The binder covers a patch of strands and loops on a glycolipid-binding protein from Rhodobacterales, where aromatic side chains lie among acidic and basic ones. It is a helical minibinder of 93 residues that meets this surface mainly through its fourth helix and C-terminal tail.

Target sequence: MVSKGVKEIMWRRIDVIGLETCALGPSDDGYKMAGAALFADTEKPLRLEYEVHCNDTWECTKAMVKKWRGINATTLCLERTIDGQWSADGQTIRNVDGLVDIDLGFTPATNTNAIKRLGLNVGDQQEFTAVWLDERTWAFKPLRQRYERLSNNKYRYVSVESGYEAQLEVDDFGLVRTYPDLWQAVI

Starting binder sequence: GDTTGLTFRQQFRRLMNGEGDDADRRALIADLVRKLRNKFADYEEPDPDDDSDDATGEREDYAEFQRLEAEAETLSDEAFKAWRLRAIRLFHH

All structures and outcomes here come from computational prediction, and none has been measured in an experiment. Each step mutates the best design so far and is compared with it.

The first step is D61E, in helix 3, where the binder's Asp61 lies against target Arg136 and forms a salt bridge with it. The variant ranks better and is carried forward. Glu61 still rests on Arg136, but this model shows no salt bridge, while binder His93 gains contact with target Trp132. The longer side chain may let the binder settle differently, though its own contacts do not explain the gain.

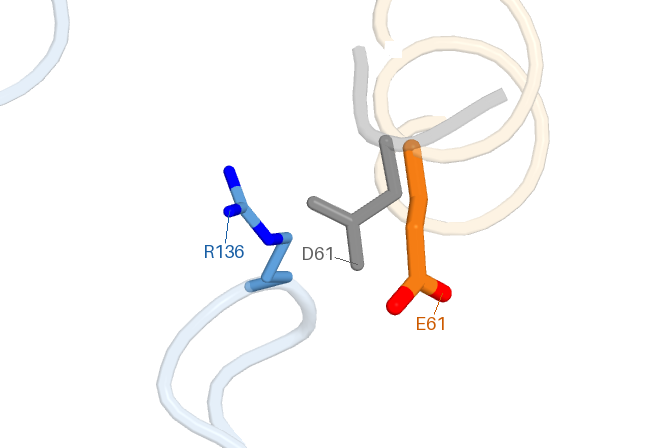
D61E beside target Arg136, with the old side chain in gray, the new one in orange and the target residue in blue. Only one of the repeated predictions is pictured each time, with dashes for its possible hydrogen bonds; a bond that most other predictions lack is treated as absent in the text.

D53E lengthens another aspartate of helix 3, one that only grazes target Thr137. It scores above the best design so far and is kept. Glu53 forms a salt bridge with target Lys67 and lies against Trp138, probably because the extra methylene brings both within reach. In the binder's tail, His93 also gains a hydrogen bond to target Tyr157.

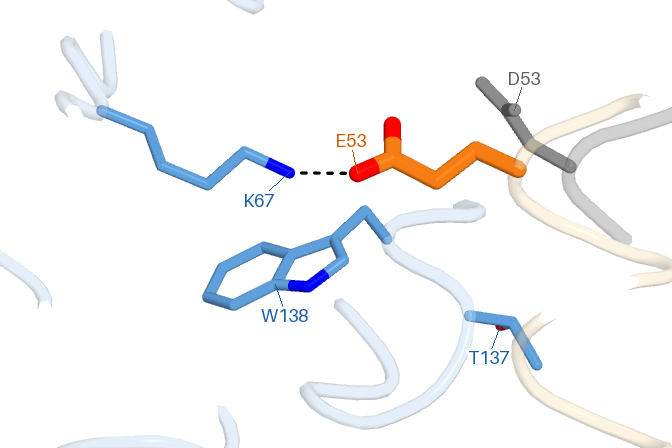
D53E with target Lys67, Thr137 and Trp138.

In helix 4, R84Y replaces an arginine that forms a salt bridge with target Asp181. The design ranks far worse, and Arg84 stays. No reliable placement of the binder is predicted, so the lost charge pair is only a possible cause in this sequence.

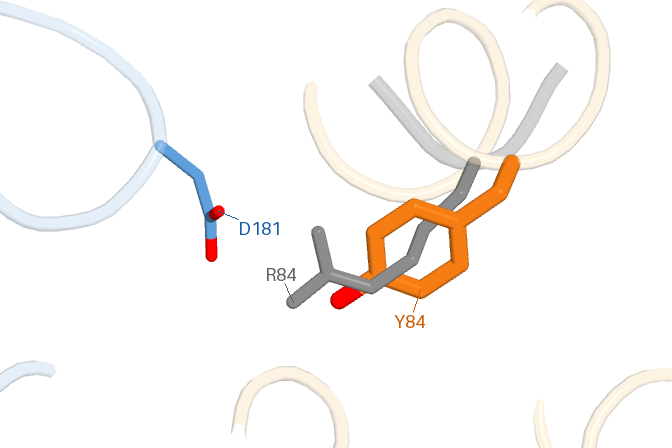
R84Y laid onto the earlier design's pose, beside target Asp181.

H93R alters the binder's last residue. His93 hydrogen-bonds to target Asp103 and Tyr157, nestles against Trp132, Leu143 and Tyr157, and makes backbone hydrogen bonds with Ser159 and Ser162. By the model, the variant is far less likely to bind, and it is dropped. Its position on the target is uncertain, but a long, charged arginine plausibly cannot match a compact ring that both packs and hydrogen-bonds.

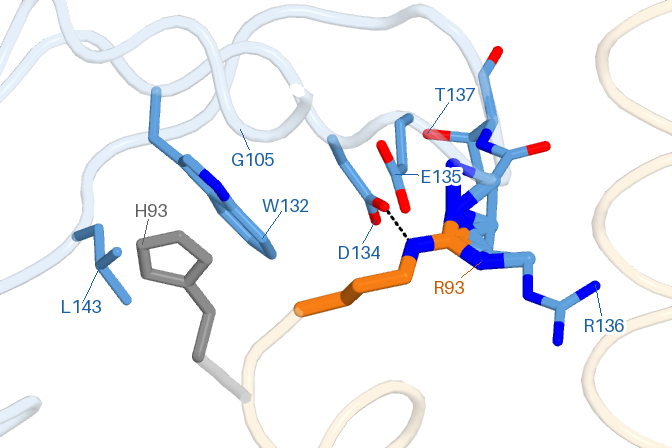
H93R among target Gly105, Trp132, Asp134, Glu135, Arg136, Thr137 and Leu143.

Next door, H92W enlarges a histidine that sits against target Tyr164, Tyr179, Leu182 and Trp183, with a hydrogen bond to Tyr179 and a backbone hydrogen bond with Arg136. This scores far below the best design so far and is set aside. The model finds no dependable arrangement for the complex; the rigid double ring may be too bulky for this aromatic cluster.

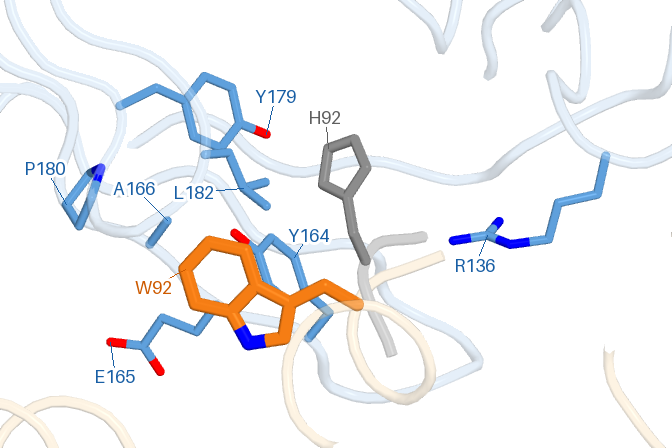
H92W overlaid on the earlier design's pose, near target Arg136, Tyr164, Tyr179 and Leu182.

D54R reverses the charge of a helix 3 residue that just brushes target Thr137 and Ala139. The variant ranks better and becomes the best design so far. Arg54 lies against both residues, although it comes near the like charge of target Lys141 and binder His93 loses its backbone hydrogen bond with target Ser162. The fuller contact of a longer side chain seems to outweigh these costs.

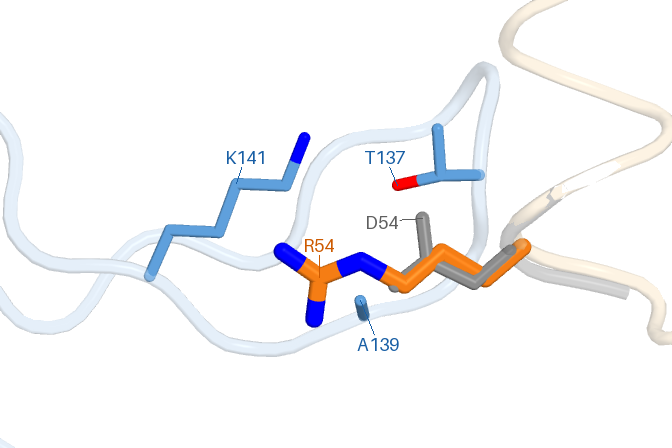
D54R with target Thr137, Ala139 and Lys141.

H92M puts a flexible, nonpolar side chain in place of the histidine that occupies the target's aromatic cluster and hydrogen-bonds to Tyr179. The ranking is about the same, so His92 remains. Met92 keeps contact with target Tyr164, Leu182 and Trp183 but not Tyr179, and binder His93 lets go of target Tyr157. Hydrophobic packing, along with new backbone hydrogen bonds from binder Phe91 and His93, may make up the difference.

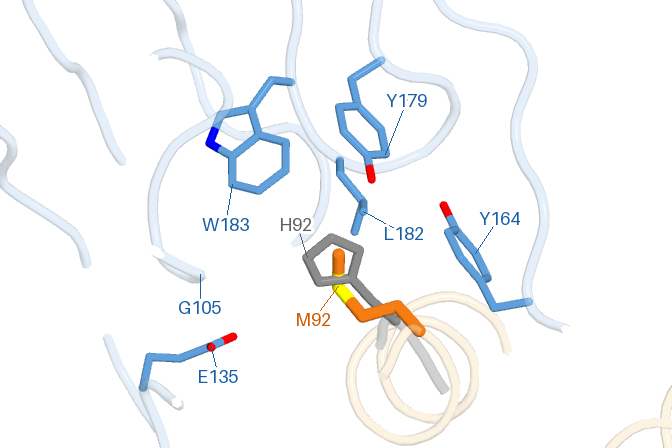
H92M among target Gly105, Glu135, Tyr164, Tyr179, Leu182 and Trp183.

E61L removes the charge of Glu61, which in the current model both touches target Arg136 and forms a salt bridge with it. The result ranks worse and is not kept. Leu61 still touches Arg136 but cannot pair with its charge, and binder Arg54 loses contact with target Thr137. An acid appears to suit this position better than packing alone.

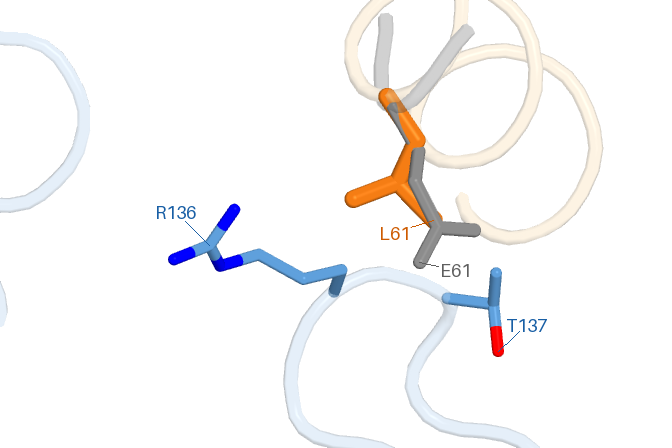
E61L beside target Arg136 and Thr137.

R9S/R84Y changes two binder arginines: Arg9 in helix 1 has no consistent target contact, and Arg84 pairs with target Asp181. By the model, this design is more likely to bind, and both mutations are carried forward. Tyr84 lies against Asp181 and hydrogen-bonds to it, Ser9 skims target Pro180 and Asp181, and binder Thr7 gains contact with target Gln167. Since R84Y alone ranks far worse, a small residue at position 9 may make room for the tyrosine. That earlier variant also lacks D54R, however, so the credit cannot go to R9S alone.

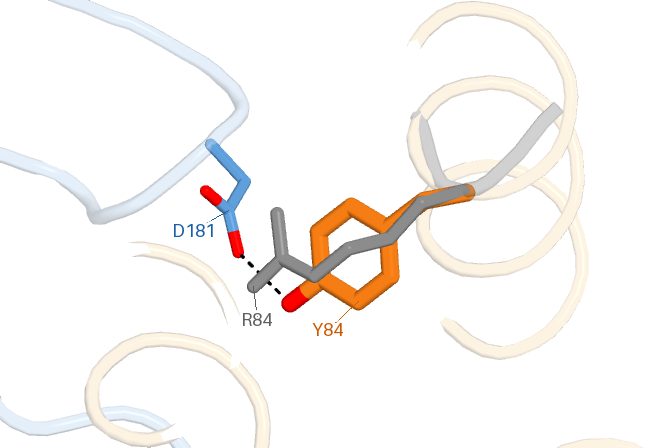
R84Y, from the R9S/R84Y pair, beside target Asp181.

In Q10N/F91H, binder Gln10 starts with only a glancing contact to target Gln167, whereas Phe91 lies across target Ser162, Gly163 and Tyr164. The pair ranks far worse and is discarded, with no trustworthy pose to inspect. A more polar ring may cover this stretch poorly, but the two mutations are not tested separately.

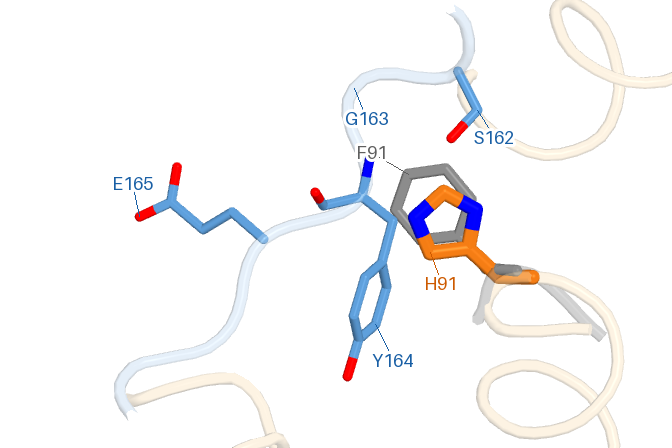
F91H laid onto the earlier design's pose, with target Ser162, Gly163, Tyr164 and Glu165.

L85S/F91I changes the same phenylalanine together with binder Leu85, which rests on target Asp15 and Asp181. The variant scores far below the best design so far and is dropped. Ser85 keeps only Asp15, while Ile91 touches target Tyr164 and makes a backbone hydrogen bond with Ser162 but leaves Gly163. Binder Arg89 also loses target Leu182 and Trp183. Thinner packing along helix 4 is the likely cause, despite a new hydrogen bond from binder Ser9 to target Asp181.

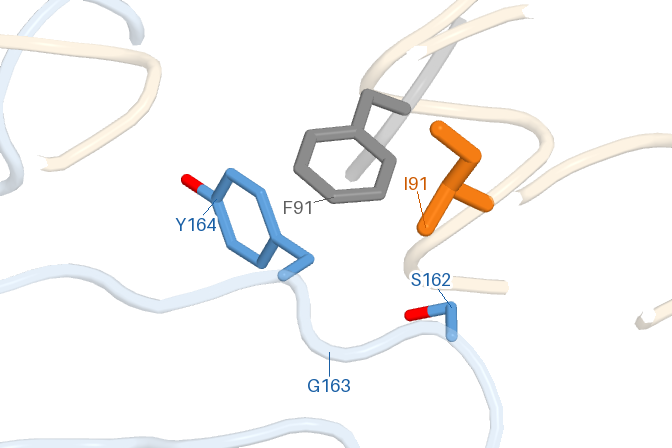
F91I with target Ser162, Gly163 and Tyr164.

E58L/F91V combines a mutation at Glu58, which scarcely reaches target Thr137, with another replacement of the ring that covers target Ser162 to Tyr164. It ranks worse, and neither mutation is kept. Leu58 settles against Thr137, but Val91 only brushes Ser162 and Tyr164, and binder His92 loses its hydrogen bond to target Tyr179. Valine is probably too short to stand in for the ring, though Leu58 may share responsibility.

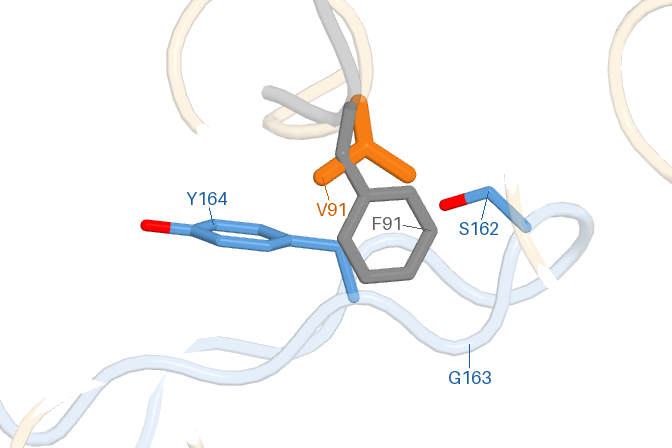
F91V with target Ser162, Gly163 and Tyr164.

R54E reverses the charge of Arg54, which lies on target Thr137 and Ala139 near Lys141. The two designs score about level, and Arg54 stays. Glu54 keeps both packing contacts without placing a like charge by Lys141. With arginine ranking above aspartate and alongside glutamate, length seems to matter more here than charge.

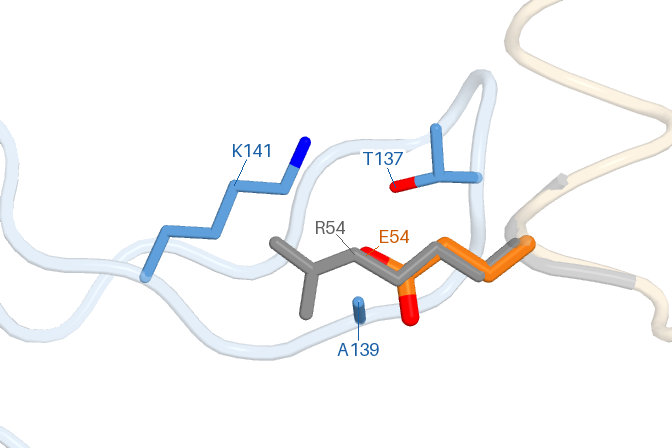
R54E with target Thr137, Ala139 and Lys141.

H92R again replaces the histidine set among target Tyr164, Tyr179, Leu182 and Trp183. By the model, binding is about as likely as before, and His92 is retained. Arg92 preserves this packing and the Tyr179 hydrogen bond, adding a salt bridge with target Glu135 and a hydrogen bond to the backbone of Gly105. The extra contacts bring no clear gain, perhaps because confining a flexible, charged side chain has its own cost.

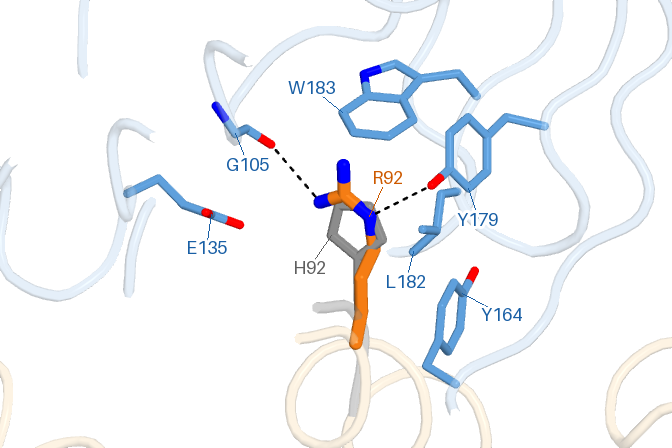
H92R among target Gly105, Glu135, Tyr164, Tyr179, Leu182 and Trp183.

H92M is then tried with Ser9 and Tyr84 present, removing the same histidine and its hydrogen bond to target Tyr179. The ranking is essentially unchanged, and the mutation is not adopted. Met92 touches target Tyr164, Leu182 and Trp183 and makes a backbone hydrogen bond with Ser159, while binder His93 loses its hydrogen bond to target Tyr157. Filling this site appears more important than bonding to Tyr179.

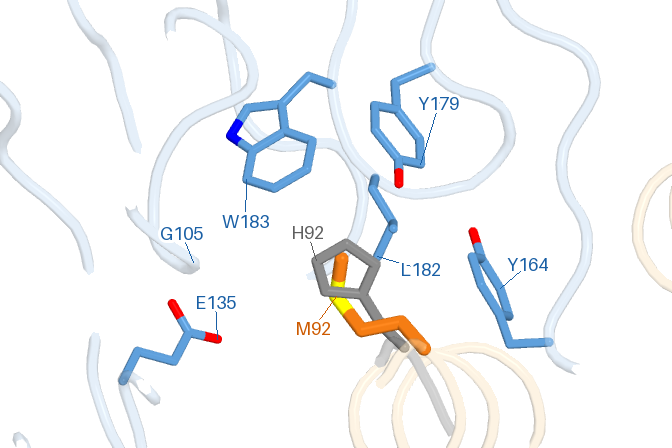
H92M with target Gly105, Glu135, Tyr164, Tyr179, Leu182 and Trp183.

E53R reverses the charge of the glutamate that pairs with target Lys67 and leans on Trp138. The variant ranks far worse, so Glu53 stays. The binder can no longer be placed with confidence, plausibly because attraction to Lys67 turns into repulsion.

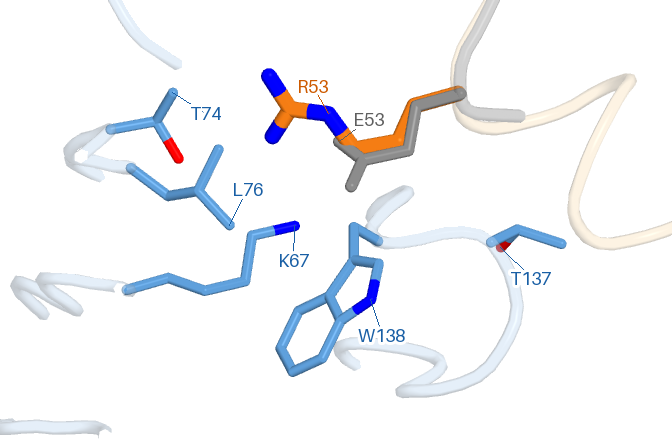
E53R near target Lys67, Thr74, Leu76, Thr137 and Trp138.

E58Q swaps an acid for an amide at a position in faint contact with target Thr137. It scores on a par with the best design so far and is not taken up. Gln58 makes the same faint contact, suggesting that the charge here matters little.

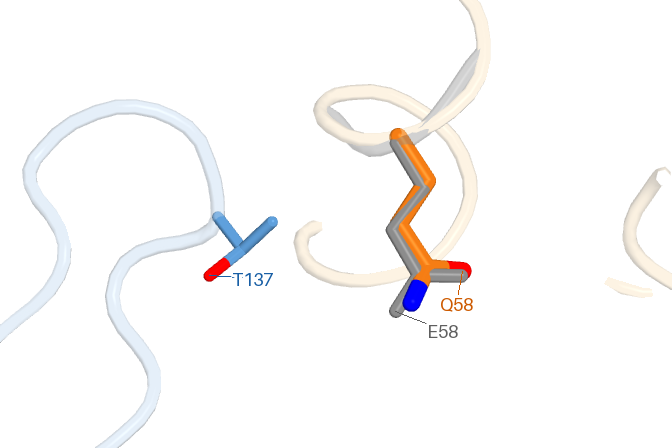
E58Q beside target Thr137.

The best design overall is the one produced by the R9S/R84Y step. It carries R9S/D53E/D54R/D61E/R84Y, ranks far better than the start and has a confidently predicted interface.

Final binder sequence: GDTTGLTFSQQFRRLMNGEGDDADRRALIADLVRKLRNKFADYEEPDPDDDSERATGEREEYAEFQRLEAEAETLSDEAFKAWYLRAIRLFHH

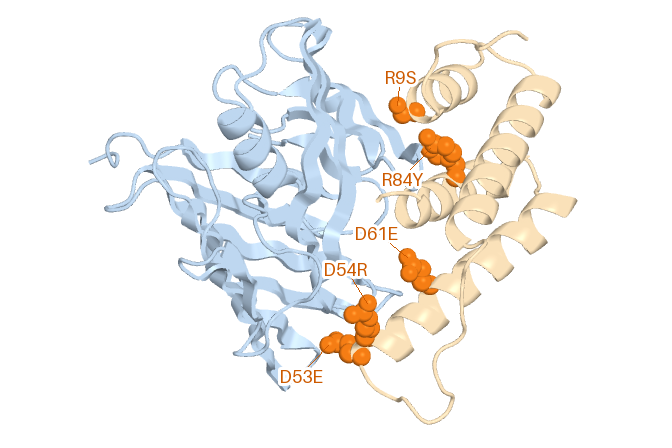
The final complex, with the target in pale blue, the binder in pale orange and the side chains that differ from the start as orange spheres.

Against this target, the predictions favor an interface built on the binder's helix 4 and tail. They favor histidine at 93, hydrogen-bonded to target Asp103 and Tyr157, and a side chain at 92 that fits among target Tyr164, Leu182 and Trp183, where histidine, methionine and arginine serve about equally. Broad hydrophobic cover from binder Phe91 and Leu85 also appears useful, though that evidence comes from paired mutations. Binder Ile88 touches target Leu182 and binder Arg89 pairs with target Asp15 and Glu135, but neither is varied. Tyrosine at 84 is favored in the company of Ser9 and Arg54.

Along helix 3, the predictions favor glutamates at 53 and 61, facing target Lys67 and Arg136, and a long side chain of either charge at 54, while 58 accepts glutamate or glutamine. They weigh against arginine at 53 or 93, tryptophan at 92, leucine at 61 and, less certainly, smaller or more polar residues at 85 and 91.